Client: The target is UPF0145 protein PERMA_0324 from Persephonella marina.

Target sequence: MIITTTDFIEGKKIRDYKGVVSKEAVIGVNIIRDVFAKVRDIVGGRSAAYEKELTNARNQILEELKEEARNLGANAVIGINFSYEMYQSMLLVSVWGTAVVVE

Starting nanobody, numbered sequentially along the chain: QVQLVESGGGLVQPGGSLRLSCAASGFTFPPDTLIIMGWFRQAPGQGLEAVAAIFWQADLAYYADSVKGRFTISRDNSKNTLYLQMNSLRAEDTAVYYCAAVEFNFLDPDGLSNYWGQGTLVTVSS

Folding the sequences together gives this model.
């Protein structure tokens, strides 16, 4: 399933609008420590470090968003946006977009 | 290009205070990118120590145990500036302090980037 921040998919027509889809994930403060601490060993260079919990949160939120869109009968999600807020001493990451059928 | 420029270092007496600033430029701040900014320090003959870090998009911060209760990290997104308020300074806080930033892109599986400033010296004389 294609997901994009754009309002359209190049070379395809929007046949139907199925509705808004949205998902949230929470990220704890210890992720800041773990991500930031790994950078300390790389001075003036590229970081290759991935924080596993951030990667898992990304994968979970995107797969849940696609599943919601699929349940609405969509085959794509367009106009994806993100917001970030404090929630009970954690970071709340919200994602939403428009579920569509493209052809 | 992303650039980080520190300022506010100098000589201070034990028990005194300093505020470090880190001016950031060249960031585009796309909504799909999580940004963590913070401070490392390196004392003479020591390795780098992570001091404090904050999400650029939220007031959620981490502090090293050695600075908890004495140091406060903050951000002013309208000025693209990160701050470190250092109170109750001790001789062991003497170090070069580096501003650093990490970008994590939610839509790009290889999208982790980091950036460093050139450092500012803090000397706490006993």
């Amino acid at each position: 399933m294609i997901i994009t921040t754009t309002d359209f998919i190049e070379g395809k027509k929007i046949r139907d609008y199925k509705g808004v889809v949205s998902k949230e994930a929470v990220i704890g403060v210890n992720i800041i420590r773990d991500v930031f601490a790994k950078v300390r060993d790389i001075v003036g260079g590229r970081s290759a470090a991935y924080e596993k919990e951030l990667t898992n949160a990304r994968n979970q939120i995107l797969e849940e968003l696609k599943e919601e869109a699929r349940n609405l009968g969509a085959n794509a999600v367009i106009g994806i946006n993100f917001s970030y807020e404090m929630y009970q001493s954690m970071l709340l990451v919200s994602v939403w977009g428009t579920a569509v059928v493209v052809e | 290009q992303v650039q980080l420029v520190e300022s506010g270092g100098g000589l201070v007496q034990p028990g005194g205070s300093l505020r470090l600033s880190c001016a950031a430029s060249g960031f585009t701040f796309p909504p799909d990118t999580l940004i963590i900014m913070g401070w490392f320090r390196q004392a003479p003959g020591q390795g780098l120590e992570a001091v404090a870090a904050i999400f650029w998009q939220a007031d959620l911060a981490y502090y090293a145990d050695s600075v908890k209760g004495r140091f406060t990290i903050s951000r002013d997104n309208s000025k693209n500036t990160l701050y470190l308020q250092m109170n109750s300074l001790r001789a062991e806080d003497t170090a070069v302090y580096y501003c650093a930033a990490v970008e994590f892109n939610f839509l790009d599986p290889d999208g982790l980037s980091n950036y460093w400033g050139q450092g500012t010296l803090v000397t706490v004389s006993s």

Consultant: All structures and effects on binding discussed here are computed, not measured.

Client: What does T33L+A58I do to the nanobody?

Consultant: It is predicted to impair binding, so the starting design remains the parent. In CDR2, I58 rests against target Y84, E85, M86 and L91, where alanine made little contact. In CDR1, L33 gains a backbone hydrogen bond to target Y84. These added contacts don't explain the setback.

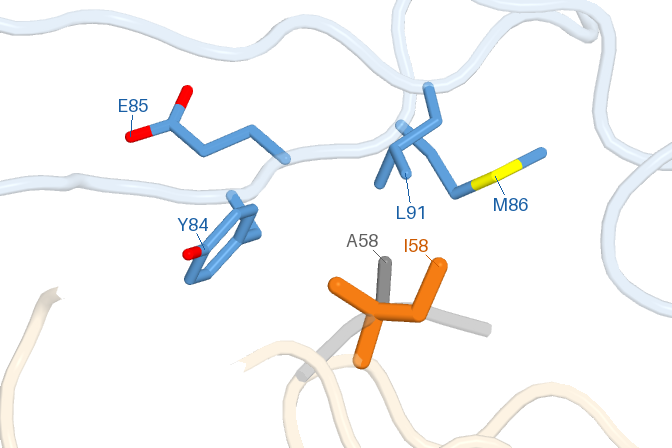
A58I beside target Y84, E85, M86 and L91, with the old side chain gray, the new one orange and target residues blue. Dashes in these pictures mark polar contacts in a single prediction; only those that persist from model to model count as bonds in the text.

Client: And P31S+D32E, in CDR1?

Consultant: This mutant is predicted to improve binding and becomes the parent. S31 keeps proline's backbone hydrogen bond to target Y84, adds hydrogen bonds to N81 and the F82 backbone, and lies against F82. Binder E32 touches F82 as aspartate did. Serine may suit this target strand better than proline, but neither change is tested alone.

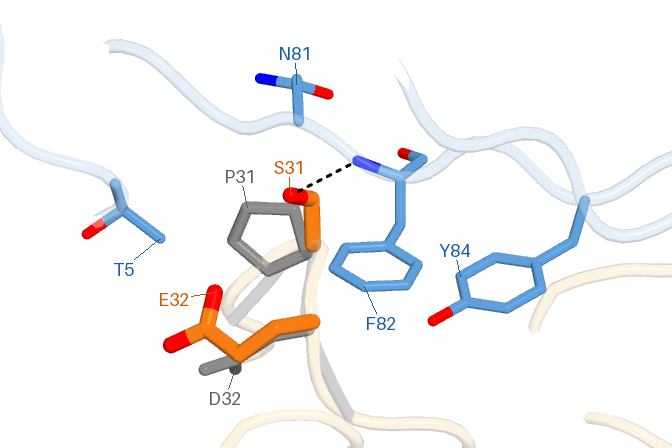
P31S+D32E near target T5, N81, F82 and Y84.

Client: What about T33I+D59G+F106L?

Consultant: Binding is predicted to improve, and all three changes are carried forward. In CDR3, L106 retains phenylalanine's contacts with target R58, F82 and Y84, but not V93. Binder positions 33 and 59 still only graze the target. Binder L112 and N114 gain hydrogen bonds to the target backbone at S47 and G44, while contacts with target V39 are lost, so CDR3 may be settling differently.

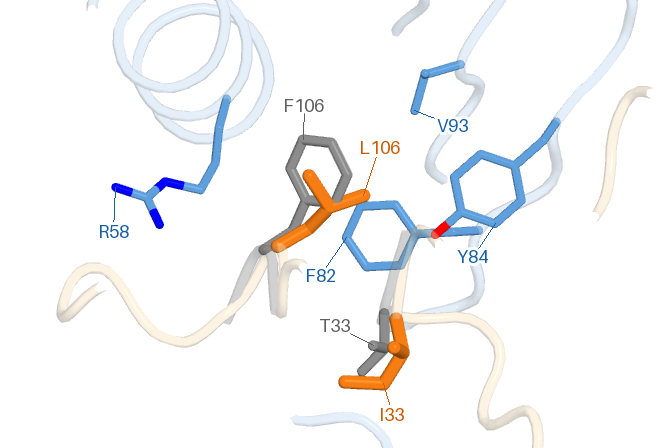
F106L and T33I with target R58, F82, Y84 and V93.

Client: How does L60R+N114Y fare?

Consultant: It is predicted to impair binding severely. Binder L60 sits among target V29, M86, S89, M90 and L91, and arginine keeps only M86 and S89, plausibly because a charge suits this largely hydrophobic patch poorly. Binder Y114 also loses asparagine's hydrogen bonds to target G44 and G45. The parent stays.

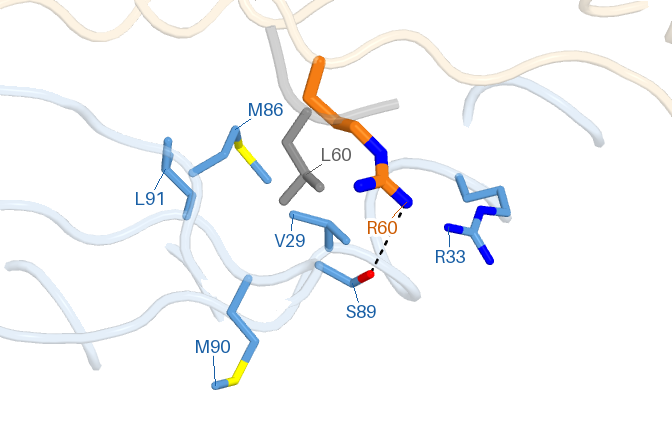
L60R among target V29, R33, M86, S89, M90 and L91.

Client: What happens with G38P+N114P?

Consultant: The pair is predicted to impair binding and is dropped. Binder P38 reaches target V39, whereas glycine only brushed F36. Binder P114 meets target I42 but gives up the bonds to G44 and G45. Proline is rigid and lacks a backbone NH, which may hinder pairing with that target loop.

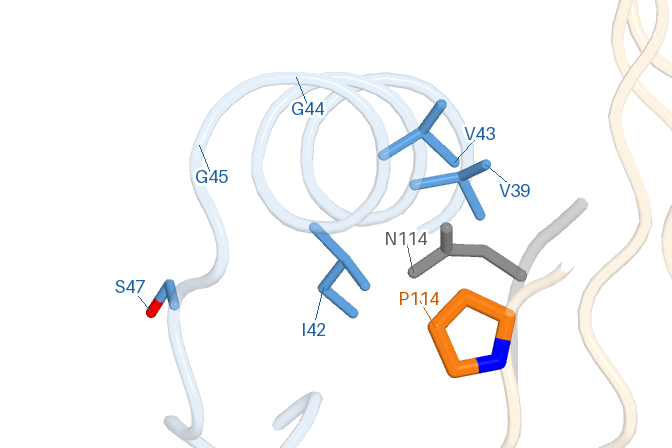
N114P beside target V39, I42, G44 and G45.

Client: And F55V+N114G?

Consultant: These changes are predicted to improve binding, making this the new parent. In CDR2, V55 holds on to target I32 and L91 but releases V29. Binder G114 loses target G44 yet keeps the backbone bond to G45, which needs no side chain. Framework residues F40 and A50 gain contacts with target V39 and F36, respectively. Perhaps the smaller residues let that target helix seat better.

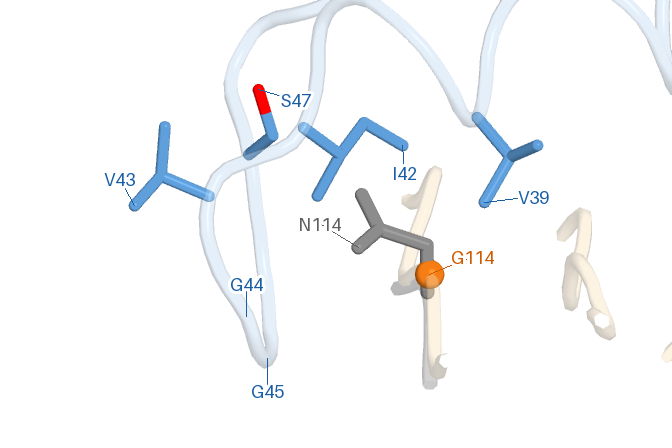
N114G beside target V39, I42, G44 and G45.

Client: What does S31A+L106M do?

Consultant: Predicted binding is about the same, so the parent stands. Binder M106 trades target Y84 for V93 while keeping R58 and F82. Binder A31 loses serine's hydrogen bonds to target N81 and F82, suggesting that they are dispensable or that methionine compensates.

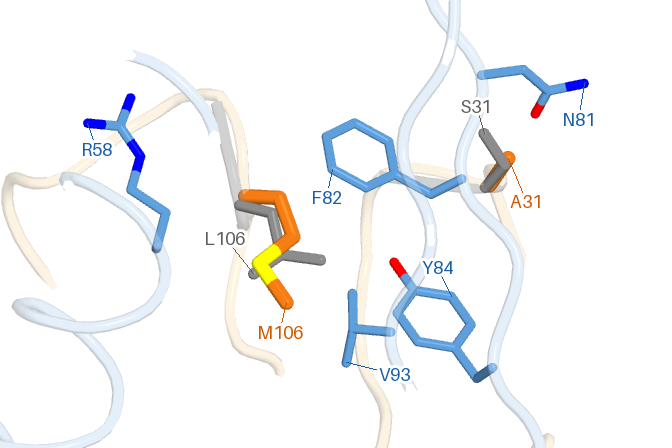
S31A+L106M with target R58, N81, F82, Y84 and V93.

Client: How about S31D+F104W+L106A?

Consultant: This mutant is predicted to impair binding greatly and is discarded. Binder D31 loses the hydrogen bonds to target N81 and F82. In CDR3, W104 leaves target L54 for V35 and Y50, hydrogen bonding to the latter. Binder A106 loses target Y84 and the backbone bond to R58. Alanine may be too small there, though the other changes could contribute.

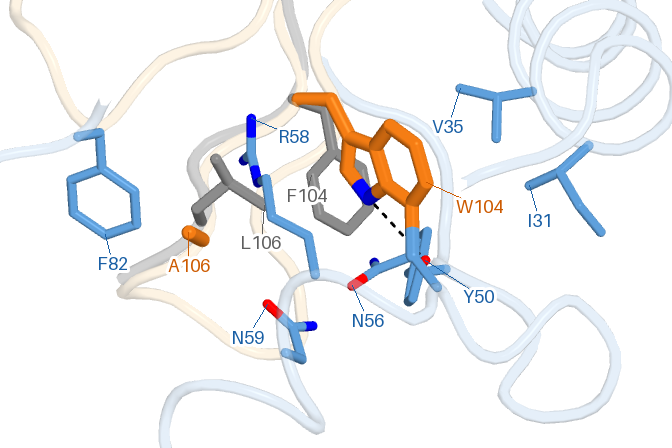
L106A and F104W near target V35, Y50, R58 and F82.

Client: And F104I+S113E?

Consultant: The prediction shows essentially no change in binding, and the parent is kept. Binder I104 also swaps target L54 for V35 and Y50, so that swap need not be costly. Binder E113, like serine, only skims target I42, G45 and R46.

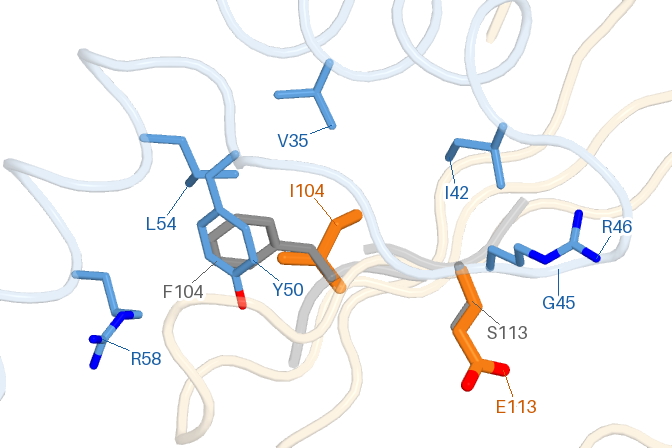
F104I+S113E with target V35, I42, G45, R46, Y50 and L54.

Client: What comes of S31L+Q57L+A58F?

Consultant: Together they are predicted to impair binding sharply, so none is kept. Binder L31 lacks serine's bonds to target N81 and F82, and L57 loses glutamine's contact with target Y84. Binder F58 reaches target M86 and L91, while binder V55 and L60 both lose L91. The new ring may be displacing its neighbours.

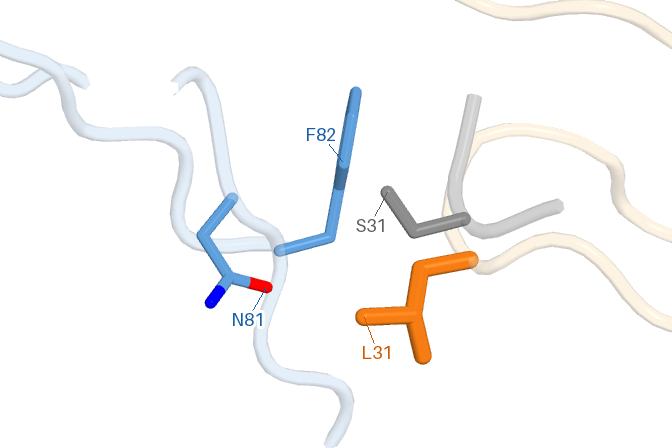
S31L next to target N81 and F82.

Client: What about A53Y+G114Y+Y115K?

Consultant: It is predicted to impair binding, leaving the parent in place. Binder Y53 extends from target F36 to I32 and R33, and K115 loses tyrosine's faint contacts. Binder Y114 lies against target K38, V39 and I42 but forfeits the backbone bond to G45. The extra packing may not make up for that bond and the lost salt bridge between binder D108 and target R46.

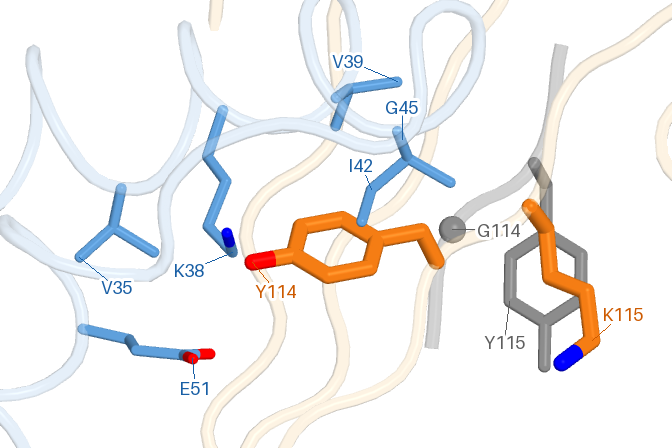
G114Y and Y115K near target K38, V39, I42 and G45.

Client: And L60K+G114R?

Consultant: These are predicted to impair binding heavily and are set aside. Of leucine's target partners M86, S89, M90 and L91, binder K60 keeps only M86. Binder R114 exchanges the bond to target G45 for one to the V39 backbone. As with L60R+N114Y, a charge at 60 arrives with bulk at 114, so their effects can't be separated.

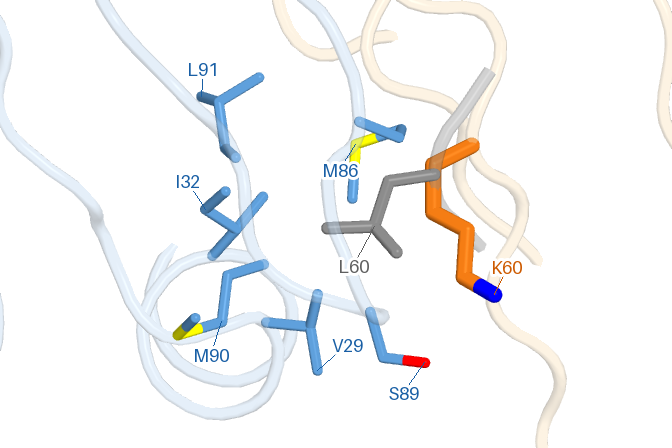
L60K with target V29, I32, M86, S89, M90 and L91.

Client: How does S31R+L106Y compare?

Consultant: It is predicted to bind much like the parent, which stays. Binder Y106 keeps leucine's contacts and adds target V93. Binder R31 touches target N81 and, of serine's hydrogen bonds, retains only the backbone one to Y84. Again serine looks replaceable, at least alongside a change at 106.

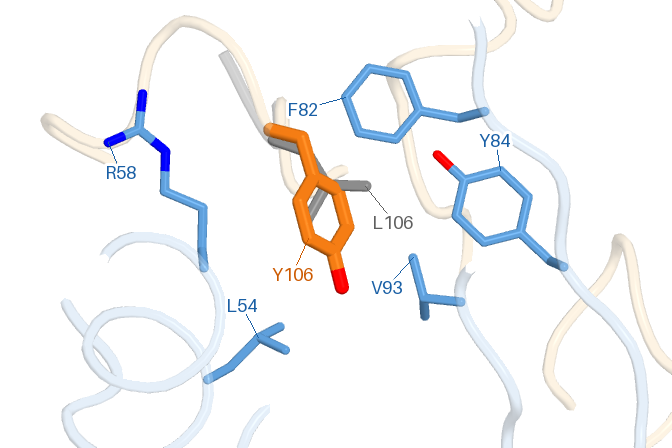
L106Y among target L54, R58, F82, Y84 and V93.

Client: What does A58K+L106Q do?

Consultant: It is predicted to impair binding drastically and goes no further. In the parent, A58 touches target Y84 and E85, and L106 touches target R58, F82 and Y84. The mutant can't be placed reliably, so its contacts are unknown. Polar side chains may be a poor match for those aromatic surfaces.

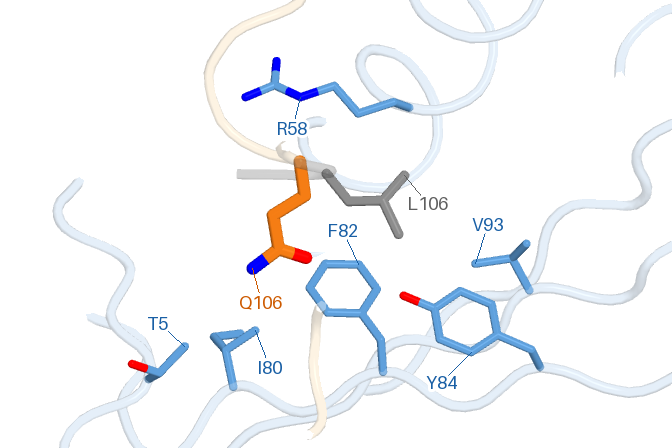
L106Q, laid onto the parent's pose, with target R58, F82, Y84 and V93.

Client: And A58V+L107M?

Consultant: Predicted binding holds level, and neither change is adopted. Binder V58 adds target L91 to alanine's contacts. Binder M107 keeps target F82 and spreads onto I3, T4, T5 and I80, but loses leucine's backbone bond to R58. The gains and the loss may cancel.

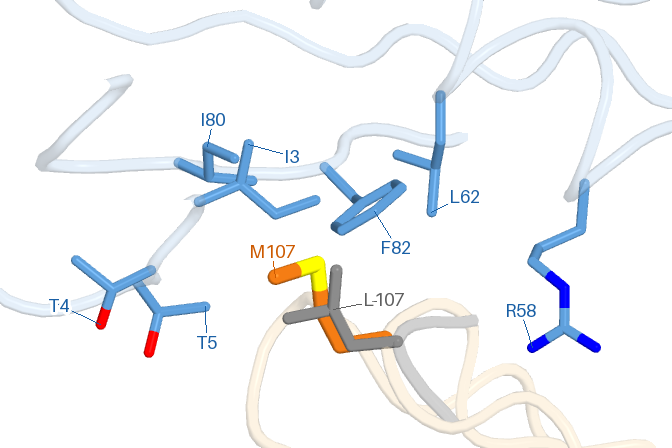
L107M near target I3, T4, T5, R58, I80 and F82.

Client: What about S31G+G38R+L107I?

Consultant: This combination is predicted to impair binding severely, so the parent remains. Its modelled position is too uncertain to show what becomes of the contacts that binder S31 and L107 make with target F82. Arginine might crowd the target helix where binder G38 brushes F36, but that is conjecture.

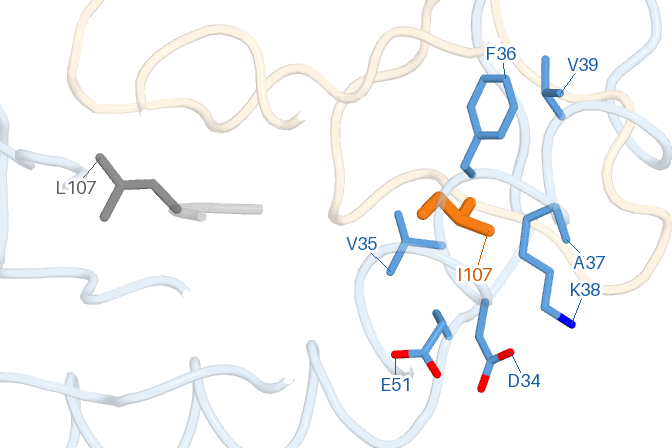
L107I, laid onto the parent's pose, with target V35, F36, K38, V39 and E51.

Client: How does L112I+Y115F turn out?

Consultant: No real shift in binding is predicted, and the parent is retained. Binder I112 keeps target A49 and exchanges K38 and the S47 backbone bond for contacts with I42 and Y50. Binder F115 stays peripheral, like tyrosine, so the missing hydroxyl probably matters little.

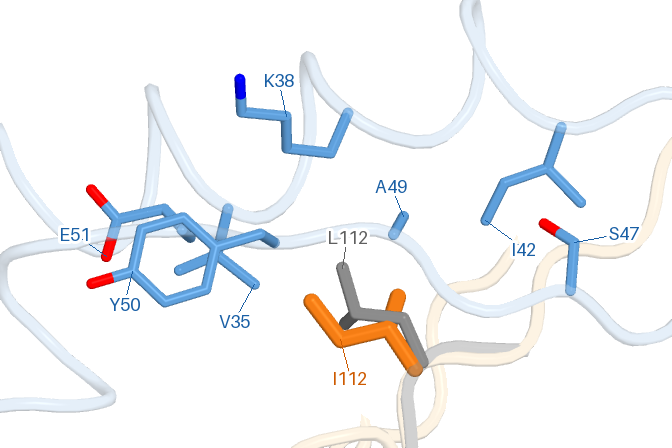
L112I beside target K38, I42, S47, A49 and Y50.

Client: And Y62W+D108Y?

Consultant: Binding is predicted to stay about the same, so these aren't carried forward. In CDR2, W62 keeps target R33 and adds V29. Binder Y108 loses aspartate's salt bridge with target R46. Either that bridge contributes little, or new packing by binder W62, F104 and L107 offsets it.

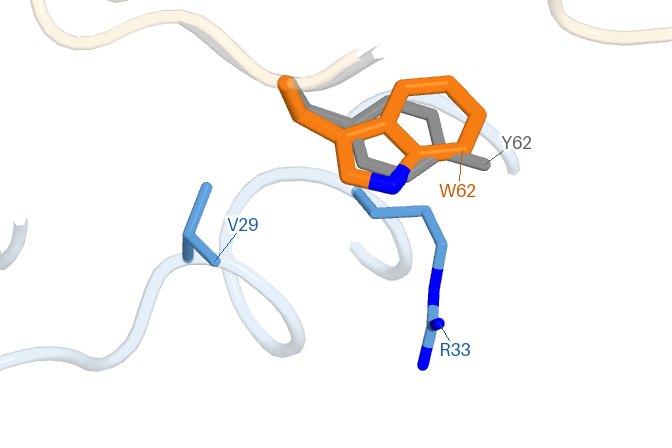
Y62W with target V29 and R33.

Client: Which design is best overall?

Consultant: The parent carrying P31S+D32E+T33I+F55V+D59G+F106L+N114G. These changes are predicted to improve binding greatly over the start, and the interface is modelled with confidence.

Its sequence: QVQLVESGGGLVQPGGSLRLSCAASGFTFPSEILIIMGWFRQAPGQGLEAVAAIVWQAGLAYYADSVKGRFTISRDNSKNTLYLQMNSLRAEDTAVYYCAAVEFNLLDPDGLSGYWGQGTLVTVSS

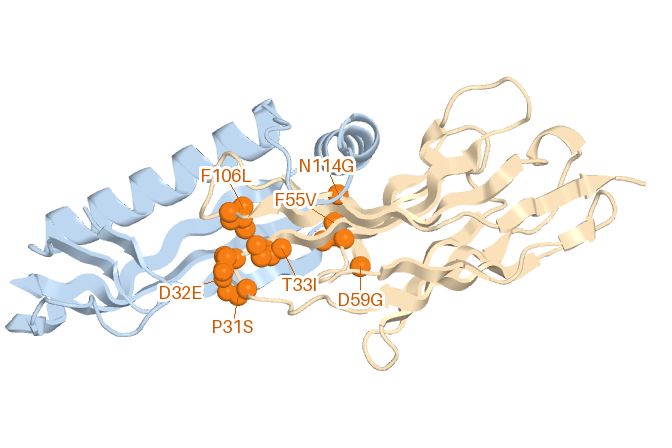
The whole final complex, with the target pale blue, the binder pale orange and side chains that differ from the start as orange spheres.

Client: What does this target want from a binder?

Consultant: The predictions favor hydrophobic cover for two target surfaces. The helix bearing I32, V35, F36 and V39 is met by binder I36, F40, V102 and W116. The strand residues F82, Y84, M86 and L91 are met by binder L34, V55, L60, L106 and L107. Backbone hydrogen bonds tie binder position 31 to target Y84, 106 and 107 to target R58, and 114 to target G45.

On the binder, the predictions favor leucine at 60, a sizeable hydrophobic or aromatic residue at 106, and glycine at 114. Serine fits at 31, although alanine and arginine appear tolerated. They disfavor mutants with a positive charge at 60, alanine or glutamine at 106, proline or bulky residues at 38 and 114, and residues larger than valine at 58. Every mutant combines changes, so these preferences are inferences, and extra contact alone doesn't reliably improve predicted binding.